Researcher: How does a small helical binder hold a surface where nonpolar patches lie among charged and polar side chains? That is the problem posed by this site on a DUF302 domain-containing protein from Sulfolobaceae.

The target sequence is: MHIVKCKFSFNECEEKIKNEIKRLNAILFTEIDHKKNAEEVGLELNKCKVLYFGNPKVGTILMQKKIEISYDLPLRVSIWEKDGETYIAYKLPSEIAKEYSIESEVLKKMDEFIQTIISSVT

The starting binder, a 68-residue minibinder, is: SLLPAGEQTEAERIFLELMVIILKAQGLAKDEEEAFEVYDNMSALEFGDLMAAIDENWEEYYAKRRNQ

Modeller: It has to cover the target's L24, V58, I61 and V106 while accommodating charged neighbors such as K57, K65, E105 and K109. Every structure and change in binding discussed here is a computed prediction, unconfirmed by measurement. Each step mutates the binder and is compared with the parent sequence, the best design up to then.

Researcher: What does W58Y do in the third helix?

Modeller: Predicted affinity is essentially unchanged, so W58 stays. Either aromatic ring lies against the target's K57, and the smaller one appears to serve as well.

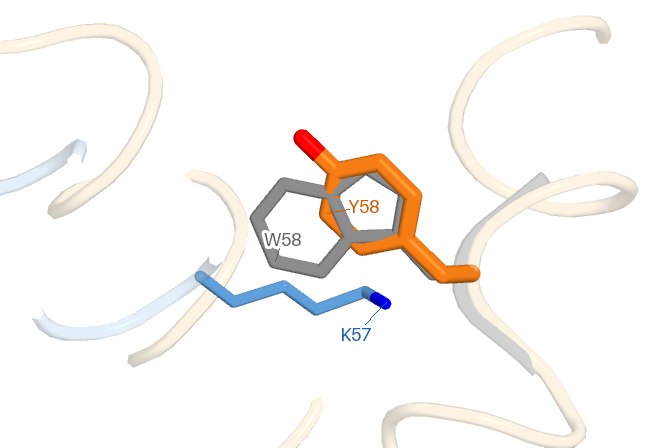
W58Y beside the target's K57, with the old side chain gray, the new one orange and target residues blue. Each close-up shows one of several predicted models, with close polar atoms joined by dashes; the text goes by what most predictions agree on, which may be fewer bonds.

Researcher: And N41V, in the second helix?

Modeller: The calculation is indifferent, and N41 remains. Asparagine and valine both only graze the target's K109, so polarity probably matters little here.

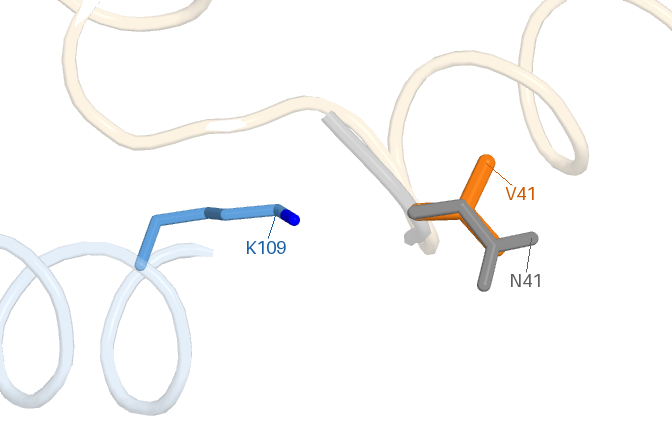
N41V with the target's K109.

Researcher: What about F15P, in the first helix?

Modeller: It is strongly disfavored by the calculation and is dropped. F15 rests on the target's I61 and V106, whereas the proline variant cannot be placed reliably. Losing that nonpolar cover and disrupting the helix could both contribute.

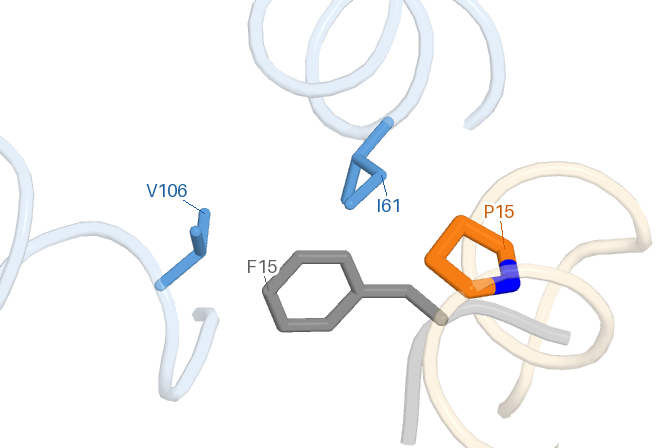
F15P with the target's I61 and V106.

Researcher: How does T9S fare, in the loop before that helix?

Modeller: Predicted affinity rises, and T9S enters the parent sequence. Threonine hydrogen-bonds to the target's Q64 and leans against Q64 and K65. Serine keeps that bond and the K65 contact, and adds a hydrogen bond to the target's I61 backbone. The binder's E10 backbone also bonds to Q64. Removing the methyl group may let the hydroxyl settle closer.

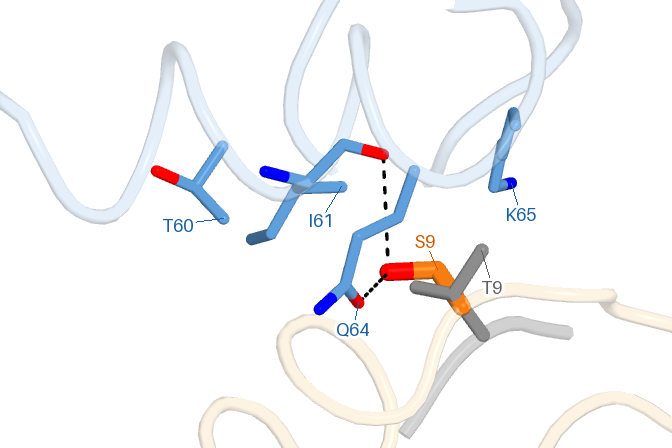
T9S with the target's T60, I61, Q64 and K65.

Researcher: What happens with M51F, in the third helix?

Modeller: The variant is a much poorer predicted binder, so M51 stays. Methionine sits against the target's V58, but with phenylalanine no dependable arrangement emerges. A rigid ring may not fit where a flexible chain does.

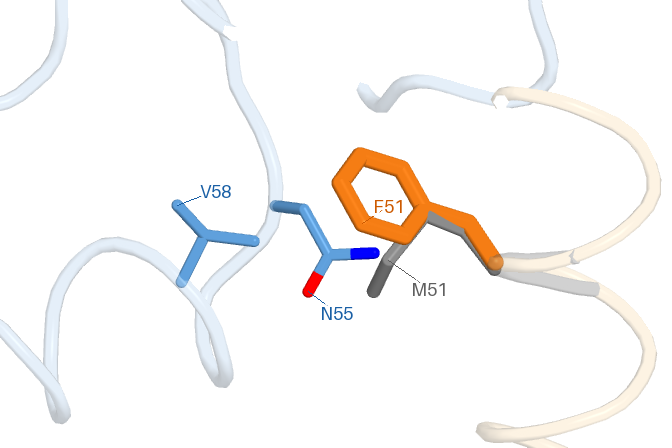
M51F with the target's N55 and V58.

Researcher: And F47Y, in the same helix?

Modeller: Predicted affinity falls, and F47 is retained. Both rings contact the target's K109. Elsewhere, the binder's F36 gains contact with the target's E105, but Y39 loses its bond to the E105 backbone, and the binder's E12 and L45 lose packing against the target's S104 and L24, respectively. Accommodating the hydroxyl may shift the interface.

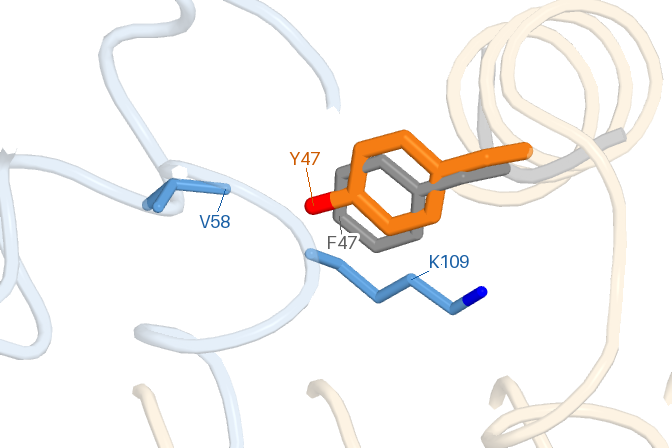
F47Y with the target's V58 and K109.

Researcher: What does L2R do, near the N-terminus?

Modeller: It is favored by the calculation and joins T9S in the parent sequence. Leucine has no lasting contact with the target, while arginine lies along the target's E105 and forms a salt bridge with it. The binder's L3 also meets the target's E103 and S104 and bonds through its backbone to E105. Opposite charges plausibly draw the tail in.

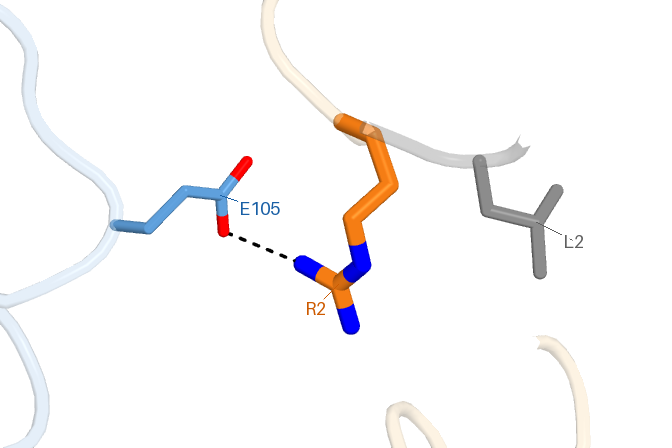
L2R with the target's E105, the old binder overlaid on the new pose.

Researcher: How does M51F fare on this parent sequence?

Modeller: Predicted affinity again falls sharply, and methionine stays. This time the ring can be placed: it touches the target's N55 and V58, as methionine does, and also K57, while the binder's S9 loses contact with the target's K65. The contacts alone hardly explain so large a drop, though both results suggest an awkward shape.

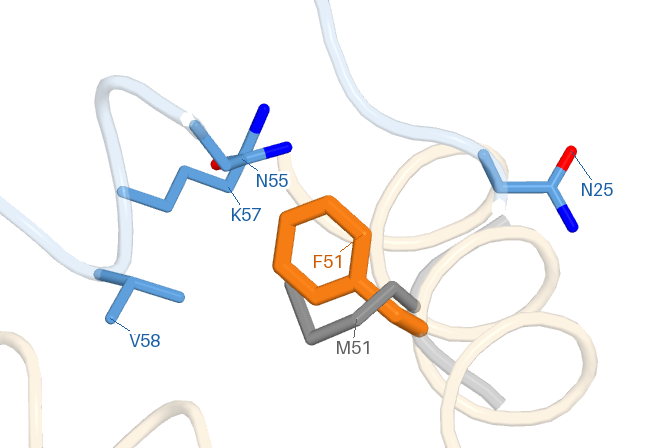
M51F with the target's N25, N55, K57 and V58.

Researcher: What about L28K, in the loop after the first helix?

Modeller: The variant is about an equal predicted binder and is not adopted. Neither side chain engages the target consistently, so the new charge has no evident partner there.

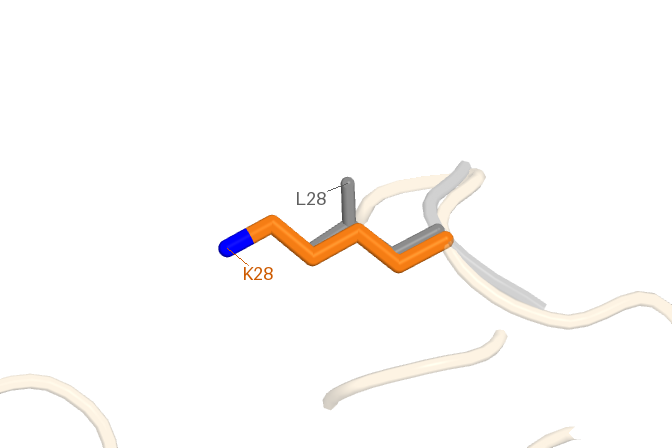
L28K, with no target residue near enough to draw.

Researcher: And E12P, early in the first helix?

Modeller: The calculation heavily disfavors it, so E12 stays. Glutamate contacts the target's I61 and S104, forms a salt bridge with K65, and hydrogen-bonds to S104 and the E105 backbone. Proline merely touches I61 and K65, and the binder's R2 and L3 lose packing too. Proline lacks a backbone hydrogen-bond donor and may distort the start of the helix.

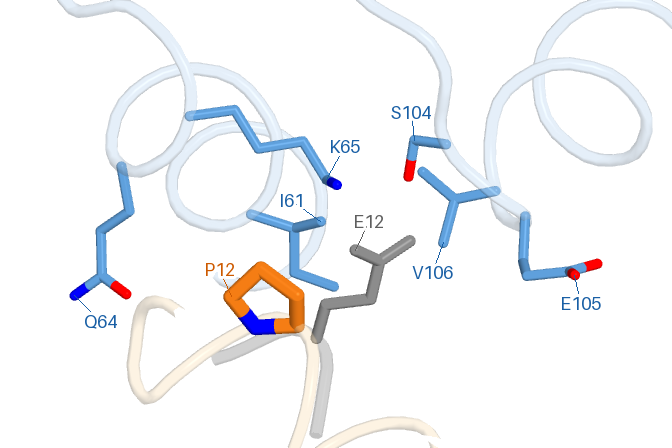
E12P with the target's I61, Q64, K65, S104, E105 and V106.

Researcher: What does Y39D do in the second helix?

Modeller: It makes a far poorer predicted binder and is discarded. Tyrosine lies against the target's K109 and hydrogen-bonds to the E105 backbone. Aspartate keeps the backbone bond to K109 and gains a salt bridge with it, but loses the ring's packing and the E105 bond. The binder's R2 and L3 also lose contacts. A charge pair apparently cannot replace tyrosine's reach and bulk.

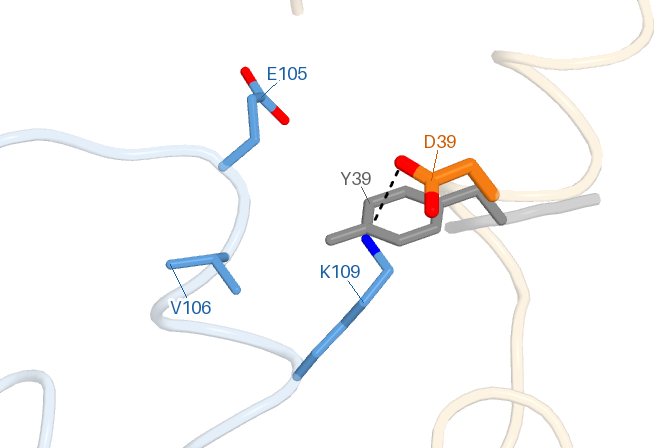
Y39D with the target's E105, V106 and K109.

Researcher: How about L16N, in the first helix?

Modeller: Predicted affinity falls, leaving L16 in place. Leucine rests against the target's E105, while asparagine has no persistent partner. The binder's R2 gains a backbone bond to E105, but its L3 and E12 lose packing against the target's S104, and E12 loses its bond to the E105 backbone. Leucine's nonpolar bulk probably supports this patch.

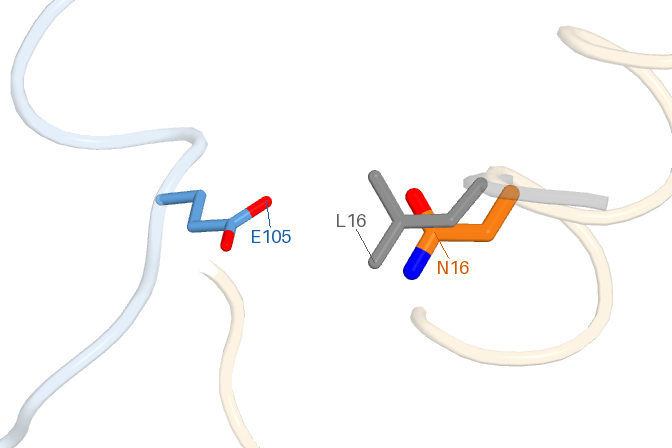
L16N with the target's E105.

Researcher: And E60G, in the third helix?

Modeller: Predicted affinity hardly moves, so E60 remains. Neither residue holds on to the target, and any cost of glycine to the helix does not show in the result.

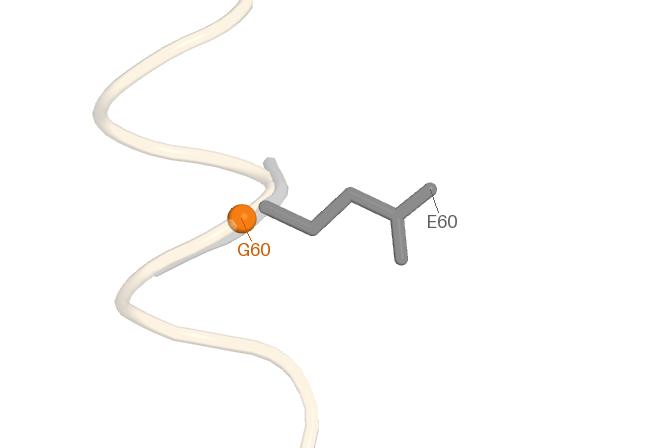
E60G, with no target residue close enough to show.

Researcher: What happens with L45Y, near the start of that helix?

Modeller: The calculation has no real preference, and L45 stays. Leucine touches the target's L24. Tyrosine also reaches its E20, R23 and T116 and hydrogen-bonds to E20, while the binder's A52 picks up the target's N25. A broader footprint need not improve predicted binding.

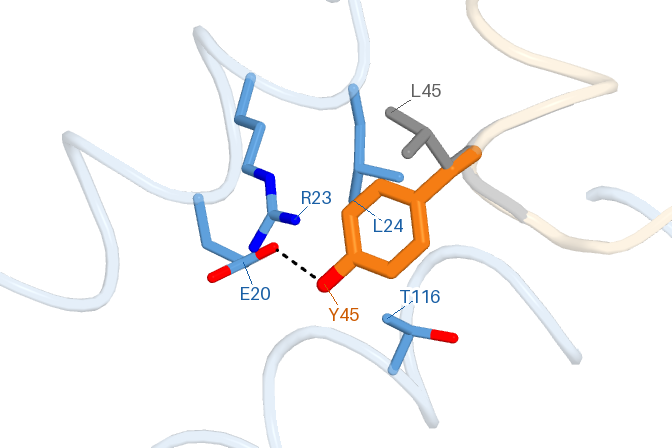
L45Y with the target's E20, R23, L24 and T116.

Researcher: What does E12M do in the first helix?

Modeller: Predicted affinity holds about level, and the parent sequence keeps E12. Methionine lies against the target's I61 and E105, without glutamate's salt bridge or hydrogen bonds. The binder's R2 and L3 lose packing, and its A52 meets the target's N25. Nonpolar contact may compensate, which suggests that proline's penalty involves more than lost polar bonds.

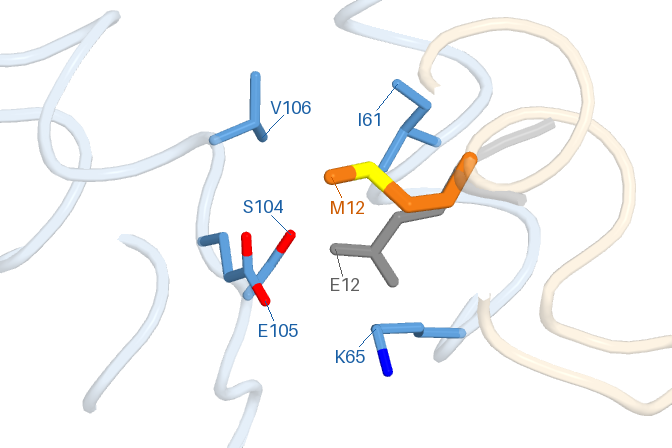
E12M with the target's I61, K65, S104, E105 and V106.

Researcher: And E12K?

Modeller: This is a poorer predicted binder, so it is set aside. Of glutamate's partners, lysine keeps only the target's I61. The shifts at the binder's R2, L3 and A52 match those with methionine, so they cannot explain the difference. A positive charge near the target's K65 is a likelier cause.

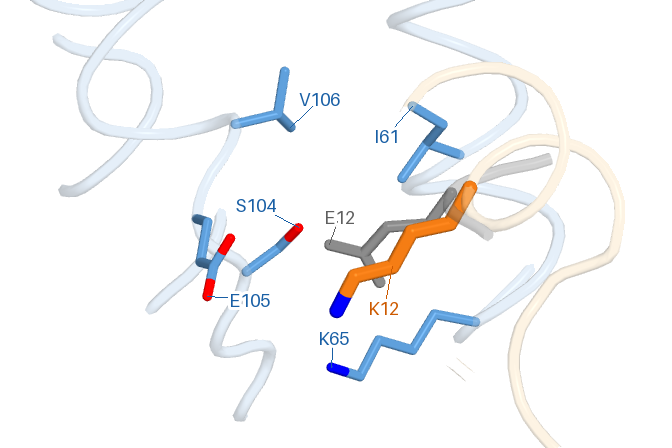
E12K with the target's I61, K65, S104, E105 and V106.

Researcher: What about K24V, in the binder's first helix?

Modeller: Predicted affinity rises substantially, and K24V enters the parent sequence. Neither lysine nor valine makes a sustained target contact. The binder's S9 gains a hydrogen bond to the target's K65, while R2 loses packing against the target's E105, and L3 against E103 and S104. These changes do not explain a gain this large. An effect on the binder's own fold is possible, but conjectural.

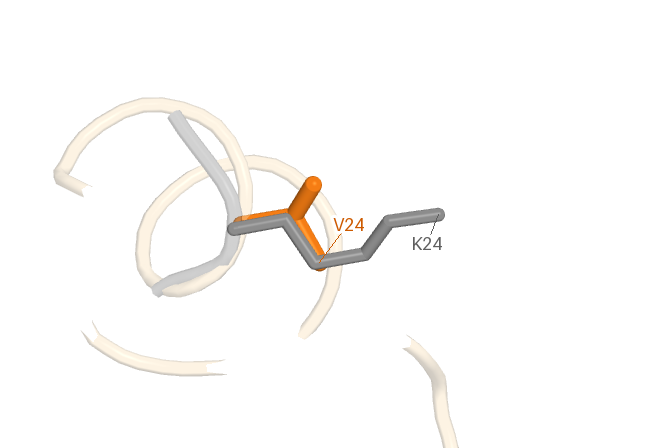
K24V, with no target residue within drawing range.

Researcher: Which design is best overall?

Modeller: It is L2R+T9S+K24V, a far better predicted binder than the start, with a confidently modelled interface.

Its sequence is: SRLPAGEQSEAERIFLELMVIILVAQGLAKDEEEAFEVYDNMSALEFGDLMAAIDENWEEYYAKRRNQ

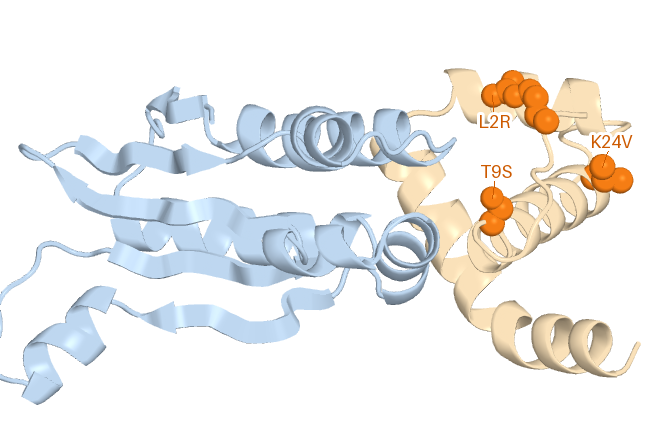
The final complex, with the target pale blue, the binder pale orange and side chains that differ from the start as orange spheres.

Researcher: What does this target want from a binder?

Modeller: The predictions favor a nonpolar center with well-placed polar groups around it. The binder's F15 covers the target's I61 and V106, flexible M51 fits against V58, and L16 rests on E105. The binder's aromatic Y39 and F47 lie against the target's K109, with tyrosine also bonding to the E105 backbone.

At the edge, they favor a small hydroxyl at binder position 9, near the target's Q64 and K65, and arginine at position 2, paired with the target's E105. Position 12 accepts glutamate or methionine. Valine is preferred to lysine at binder position 24 for unclear reasons, while positions 28, 41, 45, 58 and 60 tolerate the replacements tried.

They disfavor proline at binder positions 12 and 15, lysine at 12, asparagine at 16, aspartate at 39, an added hydroxyl at 47 and phenylalanine at 51. An extra contact or salt bridge is not in itself enough to raise predicted affinity.